# Antibody Fv interface with ribonuclease P protein component 4

## The starting complex

The starting design was an antibody Fv with its loops spread across the strands and turns of ribonuclease P protein component 4, from a Candidatus Bathyarchaeota archaeon. Nothing was made or assayed; all structures and binding effects were computed.

Target sequence: MGGKLFKEIATEIIRDLLNRAEKIIKEDKDLSLAKRYAKLALDISTKCRIKLSYVSPHIICKKCETIMIPGKTCTIRIRSKRFKHLVITCLVCGRKIRKPVIY

Starting Fv: VH: QVQLVQSGAEVKKPGASVKVSCKASGYNGFILANHWVRQAPGQGLEWIGKISPLKGDTHFNQKFEDRATLTVDRSTSTVYMELSSLRSEDTAVYYCAKLLPDLRLYWGQGTTVTVSS VL: DIQMTQSPSSLSASVGDRVTITCRTSGNDDDDFAWYQQKPGKAPKLLIYNTDNLDDAVPSRFSGSGSGTDYTLTISSLQPEDFATYYCQHLSEDSITFGGGTKVEIK

Predicted structure:
Amino acid sequence: MGGKLFKEIATEIIRDLLNRAEKIIKEDKDLSLAKRYAKLALDISTKCRIKLSYVSPHIICKKCETIMIPGKTCTIRIRSKRFKHLVITCLVCGRKIRKPVIY
Amino acid sequence: QVQLVQSGAEVKKPGASVKVSCKASGYNGFILANHWVRQAPGQGLEWIGKISPLKGDTHFNQKFEDRATLTVDRSTSTVYMELSSLRSEDTAVYYCAKLLPDLRLYWGQGTTVTVSS
Amino acid sequence: DIQMTQSPSSLSASVGDRVTITCRTSGNDDDDFAWYQQKPGKAPKLLIYNTDNLDDAVPSRFSGSGSGTDYTLTISSLQPEDFATYYCQHLSEDSITFGGGTKVEIK
Repeated sequence: MGGKLFKEIATEIIRDLLNRAEKIIKEDKDLSLAKRYAKLALDISTKCRIKLSYVSPHIICKKCETIMIPGKTCTIRIRSKRFKHLVITCLVCGRKIRKPVIY
Repeated sequence: QVQLVQSGAEVKKPGASVKVSCKASGYNGFILANHWVRQAPGQGLEWIGKISPLKGDTHFNQKFEDRATLTVDRSTSTVYMELSSLRSEDTAVYYCAKLLPDLRLYWGQGTTVTVSS
Repeated sequence: DIQMTQSPSSLSASVGDRVTITCRTSGNDDDDFAWYQQKPGKAPKLLIYNTDNLDDAVPSRFSGSGSGTDYTLTISSLQPEDFATYYCQHLSEDSITFGGGTKVEIK
């Protein structure tokens, strides 16, 4: 009971931090501040054992801790040589994230 | 829009070091991944390395690993490439370049470094 | 380390000829591939990015193709201003690799 309420509060904090980070990037504001918010959200998710993919659609580059916003901090390409998938490239550090296209 | 301005031409003696600056301005230009490329007279393009300005993480061409250093000054939105133990074959134009949203590179104007006795 | 083999190293052709330059790479199929033109005394100029996308103001006689390990730049009808050296470029998550270049001489 208490553990469930604690995770619900942490989940809402994570979502708020990620939404603030997204807004900063979309408004062409301080990317370092957006990174700090994304890092705080990651730290909370780890400490509270919350899987980030369950609570937010946002993707965060694990290497540079930048929230991935298409056209701002990342580029998305569709590749299909072996199977259809997305390649998300971080423009800050160059790391690629690959996701299958699920029908 | 991204703008990249590099420091001016350098003349150095063998054994010295050179430090080339690349100041970024415009939308997110400082934050985007920074690459360094050189071209010796009559020769091809040669990648030196990259720096990710937010964390300062670097990755180098093996050829330059022992002599090249990439650094960031956040207060001036400037990245630096330092090459030590210069030889005559290090004479080249040195370019900084930033990764754009469509994965094209935006290139600085180039910095000529001449190494001679 | 990514291996990059550009061929030929040089070629001579007449105005109006179809010219083909190739690069073979050991790089990842997912990575971005580009082509540059460089004229003597000038900085490199981007022609093609993401395999087959022409950069702004690049004439339509230039085209790119390829996937996996094999990539091609084609000039459908060579013009006098196309005398230059051409470079392929592979962009991985960690590095950039350039081909050795192809010098195109016009007869």

Numbering ran sequentially along each chain. The heavy chain covered a hydrophobic loop at target Leu91, Val92 and Cys93, while light-chain aspartates faced target Arg77, Arg79, Lys96 and Arg98. Each design was compared with the baseline, the best sequence up to that point, initially the starting Fv.

## CDR-H1, CDR-H2 and CDR-L1

The first design combined heavy-chain Lys55Asn + light-chain Asp30Asn. The lysine had hydrogen-bonded to the target Lys63 backbone and rested on Cys64; the aspartate had contacted target His85 and Val87 and paired with Arg98. Computed binding went down sharply, and no reliable complex emerged. Removing either charge could have been responsible.

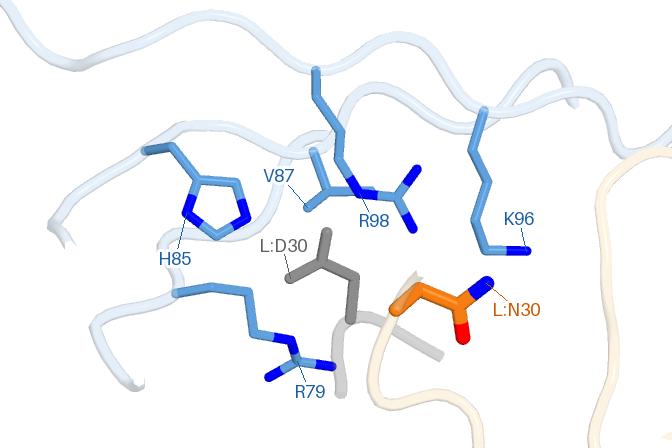
Light-chain Asp30Asn near target His85, Val87 and Arg98, with the old side chain gray, the new one orange and target residues blue. Throughout, dashed lines are the polar contacts of just the one model drawn; the discussion ignores those that don't recur across predictions.

Heavy-chain Gly29Phe replaced a CDR-H1 glycine that had no persistent target contact. The design ranked far worse and could not be docked with confidence. The contacts offered no explanation.

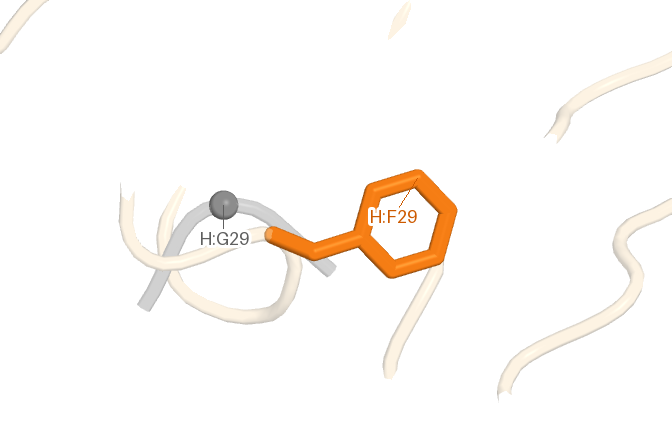
Heavy-chain Gly29Phe, with no target residue near enough to draw.

Heavy-chain Ser52Asp + Asp57Ser altered CDR-H2, where the serine had sat against target Cys93 and the aspartate had only grazed target Lys63. The predicted effect was strongly negative, leaving the binding mode uncertain. A carboxylate may have been hard to bury against Cys93, although neither substitution was tried alone.

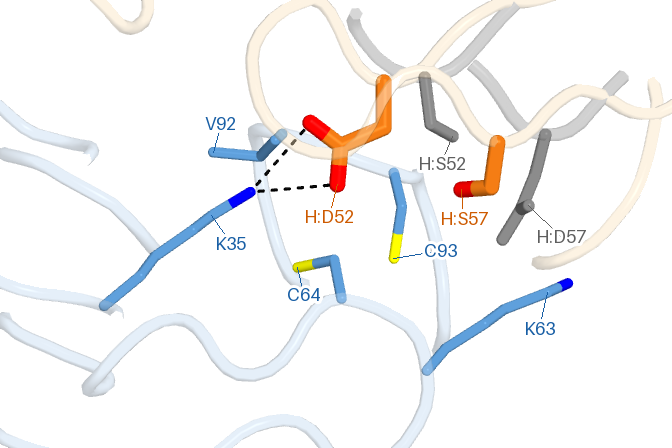
Heavy-chain Ser52Asp + Asp57Ser near target Lys63, Val92 and Cys93.

Heavy-chain Tyr27Glu removed a ring that had lain against target Asp28. This design underperformed badly in silico and had no dependable placement. Repulsion between the glutamate and the target aspartate was a plausible cause.

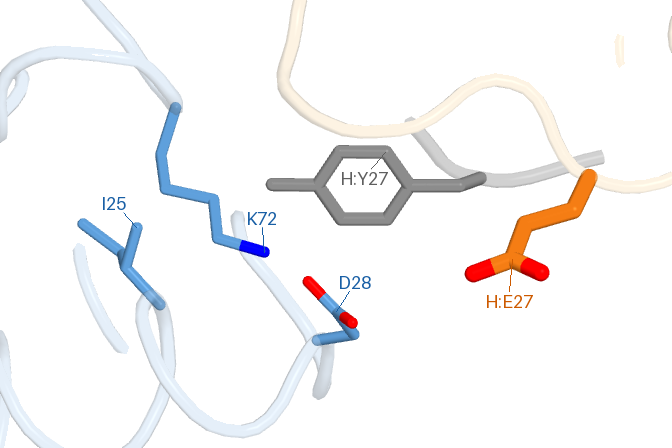
Heavy-chain Tyr27Glu, overlaid on the baseline pose, near target Ile25, Asp28 and Lys72.

## The hydrophobic loop and neighboring strands

In heavy-chain Leu32Gly + Leu99Ile + Leu103Phe, the first two leucines had packed against target Leu91, and the third against target Thr75, Arg77 and Thr89. Computed binding fell steeply, with no trustworthy pose. Deleting one side chain and reshaping the others probably disturbed the hydrophobic fit.

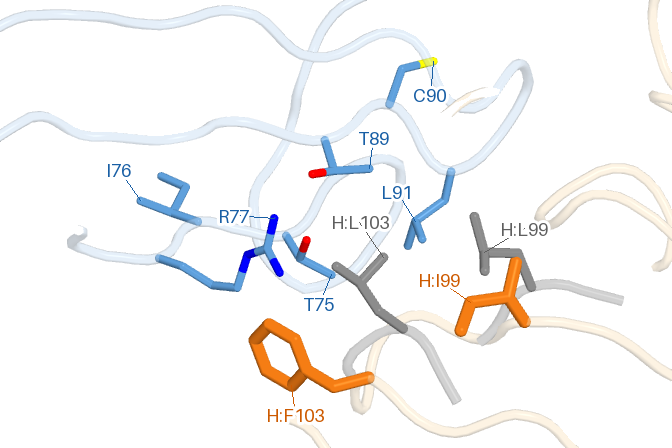
Heavy-chain Leu99Ile + Leu103Phe near target Thr75, Arg77, Thr89 and Leu91.

Heavy-chain Ala33His + Leu103Tyr changed the same Leu103, along with an alanine whose backbone had hydrogen-bonded to those of target Leu91 and Val92. The pair ranked far worse, and its orientation on the target was unresolved. Either rigid ring might have fitted poorly where an aliphatic side chain had been.

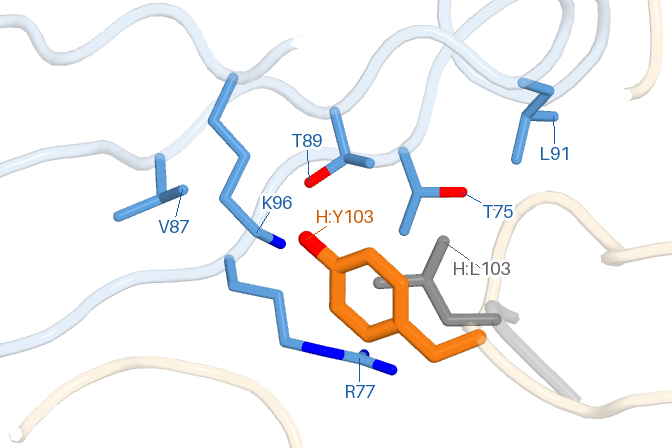
Heavy-chain Leu103Tyr, overlaid on the baseline pose, near target Thr75, Arg77 and Thr89.

Heavy-chain Leu54Phe + light-chain Asp32Tyr replaced a leucine touching target Lys35 and Val92 and an aspartate salt-bridged to target Arg77 and Arg79. The predicted effect was again strongly negative, without a credible complex. Lost charge pairing was one likely contributor, and crowding by the phenylalanine another.

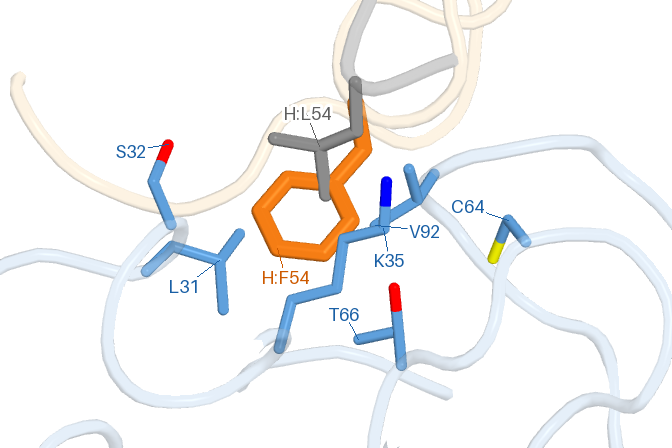
Heavy-chain Leu54Phe, overlaid on the baseline pose, near target Leu31, Lys35 and Val92.

Heavy-chain Ala33Ser + light-chain Asp30Leu + light-chain Asp32Tyr altered the alanine beside target Leu91 and the aspartates paired with target Arg98, Arg77 and Arg79. Computed binding dropped a long way, and no pose was convincing. The basic strands had probably lost useful countercharge, though the serine could also have contributed. The starting Fv remained the baseline.

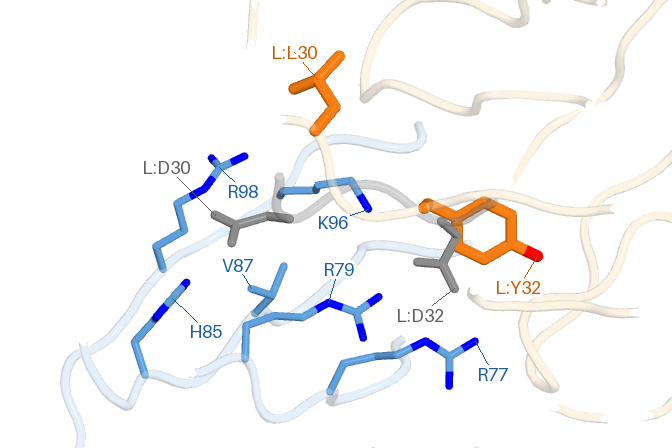
Light-chain Asp30Leu + Asp32Tyr, overlaid on the baseline pose, near target Arg77, Arg79 and Arg98.

## Around target Arg77 and Lys63

Heavy-chain Tyr27Leu + Asp102Gly replaced the tyrosine on target Asp28 and a CDR-H3 aspartate whose backbone had hydrogen-bonded to target Arg77. The design outperformed the starting Fv in silico and became the baseline. Heavy-chain Gly102 made backbone hydrogen bonds to target Thr75 and Arg77, perhaps because glycine let the loop settle against the strand. Heavy-chain Leu27 made no lasting contact, but heavy-chain Asn28 now touched target Asp28 and bonded to its backbone. Either substitution could have supplied the gain.

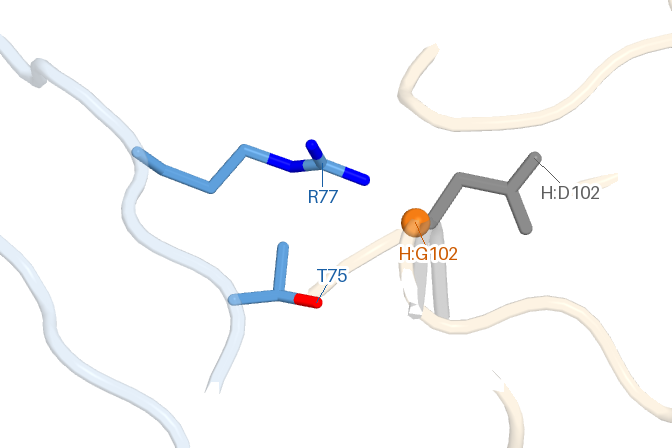
Heavy-chain Asp102Gly beside target Thr75 and Arg77.

Light-chain Asn50Glu changed a residue that had hydrogen-bonded to target Arg77 and Arg79 and leaned on Arg77. It ranked worse. The glutamate retained only the packing, while heavy-chain Gly102 lost its bond to Arg77 and light-chain Asp32 its salt bridge to Arg79. The existing hydrogen-bond geometry apparently mattered more than extra negative charge.

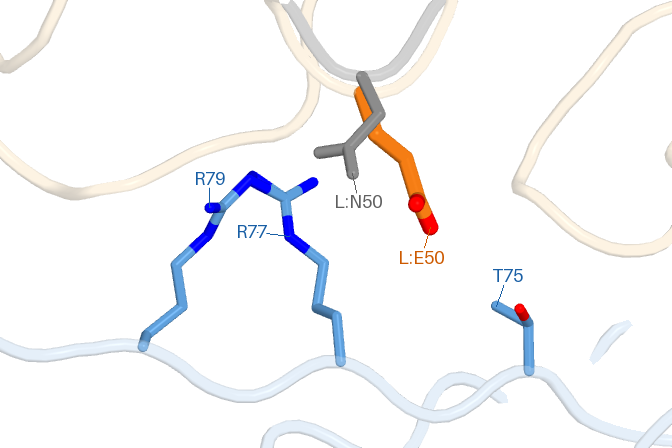
Light-chain Asn50Glu near target Thr75, Arg77 and Arg79.

Heavy-chain Lys55Phe removed the lysine contacting target Lys63 and Cys64, which in this baseline also paired with target Glu65. Computed binding went down by a large margin. The ring still met Cys64 but made neither polar interaction, and heavy-chain Asn28 lost target Asp28. As the earlier asparagine design had hinted, this site seemed to need a long, positively charged donor.

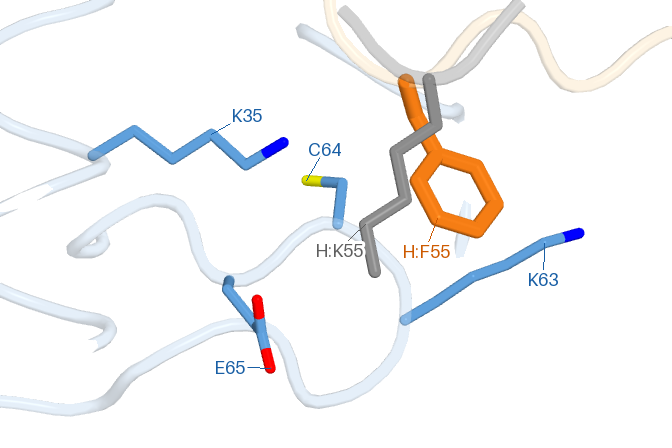
Heavy-chain Lys55Phe near target Lys63, Cys64 and Glu65.

Heavy-chain Leu103His + light-chain Tyr49Trp replaced the leucine on target Thr75 and Thr89 and a framework tyrosine that had brushed target Arg77. The predicted effect was negative. The histidine kept Thr75 but lost Thr89, and the tryptophan only skimmed the strand. Some new light-chain contacts appeared, but heavy-chain Gly102 lost its bond to Arg77 and light-chain Asp32 its pairing with Arg79, suggesting that the rings had shifted this network.

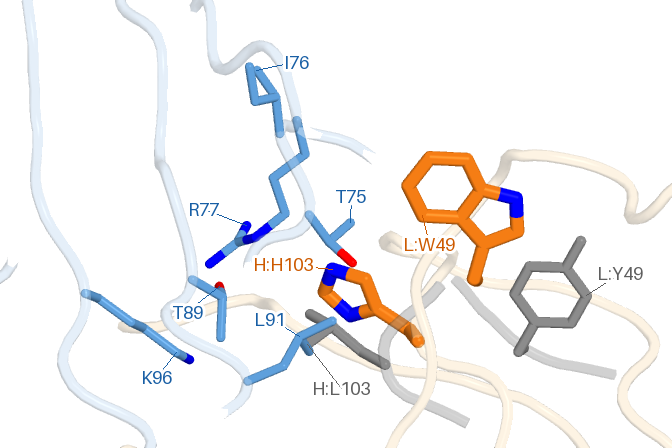
Heavy-chain Leu103His + light-chain Tyr49Trp near target Thr75, Arg77 and Thr89.

## Heavy-chain loops from the rim to the strand face

Heavy-chain Gly29Phe was applied again, now on the Tyr27Leu + Asp102Gly background, where the glycine still lacked a steady contact. This time it ranked better and was carried forward. The phenylalanine made no steady contact either; heavy-chain Asn28 stopped packing on target Asp28, and light-chain Asp94 lost a salt bridge to target Lys63. The contacts therefore did not explain the gain. A background-dependent effect on loop shape might account for the opposite outcomes.

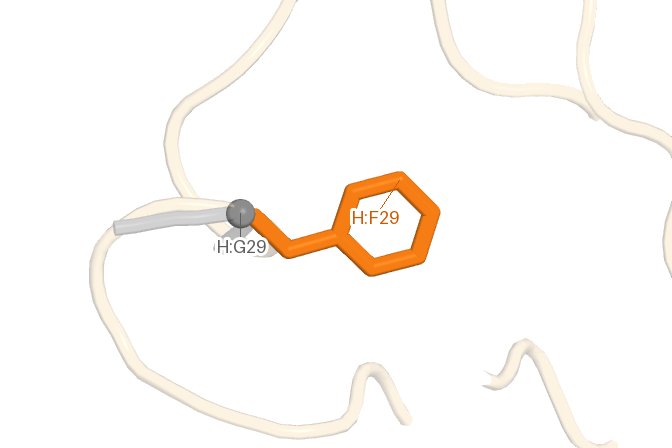
Heavy-chain Gly29Phe, with no target residue within drawing range.

Heavy-chain Ser52Tyr + light-chain Asp31Tyr changed the serine against target Cys93 and an aspartate whose backbone now bonded to target Arg79. The design greatly underperformed in silico and yielded no secure pose. Together with the earlier aspartate design, this suggested little room at heavy-chain position 52, although both designs carried another substitution.

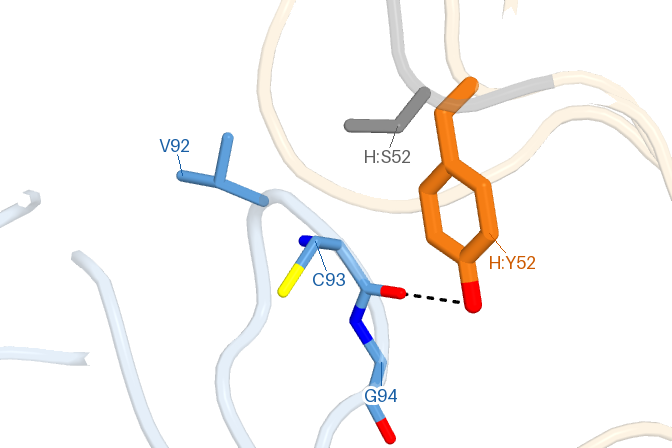
Heavy-chain Ser52Tyr beside target Val92, Cys93 and Gly94.

Heavy-chain Leu27Pro + Ile31Asp + Ala33Leu reworked CDR-H1. The leucine had barely reached target Asp30, the isoleucine had rested on target Leu31, and the alanine had bonded to the target Leu91 and Val92 backbone. Computed binding went up, making this the baseline. Heavy-chain Leu33 kept the Leu91 bond and packed against Val92 and Cys93, while the proline and aspartate made little or no contact. Light-chain Asp29 gained a salt bridge to target Arg98, though heavy-chain Lys55 lost target Glu65 and heavy-chain Lys50 its bond to Cys93. Leucine plausibly suited the hydrophobic loop better than alanine, histidine or serine, but its contribution was not isolated.

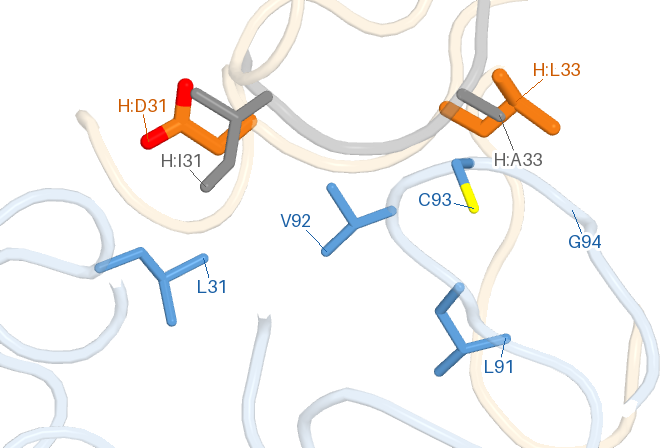
Heavy-chain Ile31Asp + Ala33Leu near target Leu31, Leu91, Val92 and Cys93.

Heavy-chain Leu103Tyr, on its own, replaced the leucine lying across target Thr75 and Thr89. It ranked worse and was not kept. The tyrosine exchanged Thr89 for Arg77, heavy-chain Gly102 lost its Arg77 bond, and light-chain Asp29 moved from target Arg98 toward Arg79 and Lys81. Every design with a ring here had underperformed, suggesting that leucine fitted this surface better.

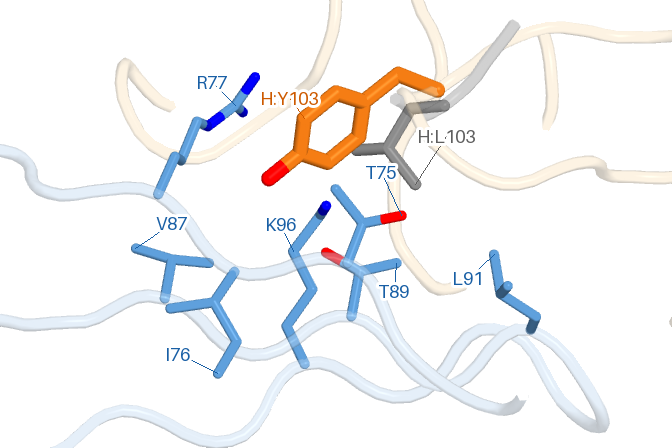
Heavy-chain Leu103Tyr near target Thr75, Arg77 and Thr89.

## The interface as a whole

The best design carried heavy-chain Tyr27Pro + Gly29Phe + Ile31Asp + Ala33Leu + Asp102Gly, with the light chain unchanged. It ranked far better than the starting Fv, and its interface was predicted with confidence.

Final Fv: VH: QVQLVQSGAEVKKPGASVKVSCKASGPNFFDLLNHWVRQAPGQGLEWIGKISPLKGDTHFNQKFEDRATLTVDRSTSTVYMELSSLRSEDTAVYYCAKLLPGLRLYWGQGTTVTVSS VL: DIQMTQSPSSLSASVGDRVTITCRTSGNDDDDFAWYQQKPGKAPKLLIYNTDNLDDAVPSRFSGSGSGTDYTLTISSLQPEDFATYYCQHLSEDSITFGGGTKVEIK

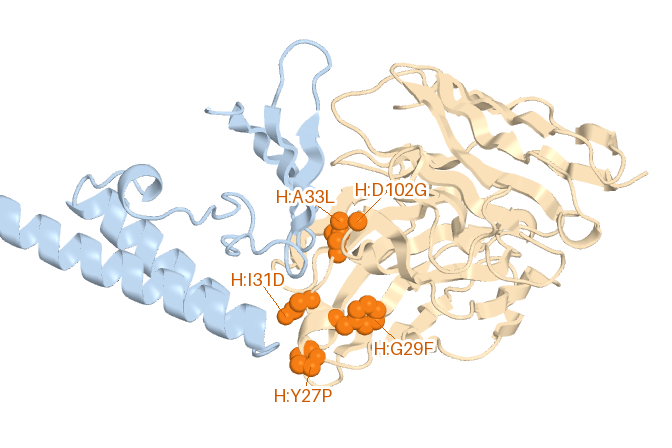
The final complex, with the target pale blue, the binder pale orange and side chains differing from the start as orange spheres.

The predictions favored aliphatic cover for target Leu91, Val92 and Cys93, supplied by heavy-chain Leu32, Leu33, Leu54, Leu99 and Pro101 beside a small Ser52. Heavy-chain Lys55 and Asn28 provided hydrogen bonds to target backbone at the edges. Along the Thr75 strand, the favored arrangement was backbone bonding from heavy-chain Gly102 with Leu103 alongside. The target's arginines were best met by acidic light-chain Asp29, Asp30, Asp32 and Glu93, together with neutral Asn50.

The predictions disfavored rings at heavy-chain positions 55 and 103, and glutamate at heavy-chain 27 or light-chain 50. Less certainly, since those substitutions came in combinations, they also argued against enlarging heavy-chain Ser52 or removing the charge of light-chain Asp30 and Asp32.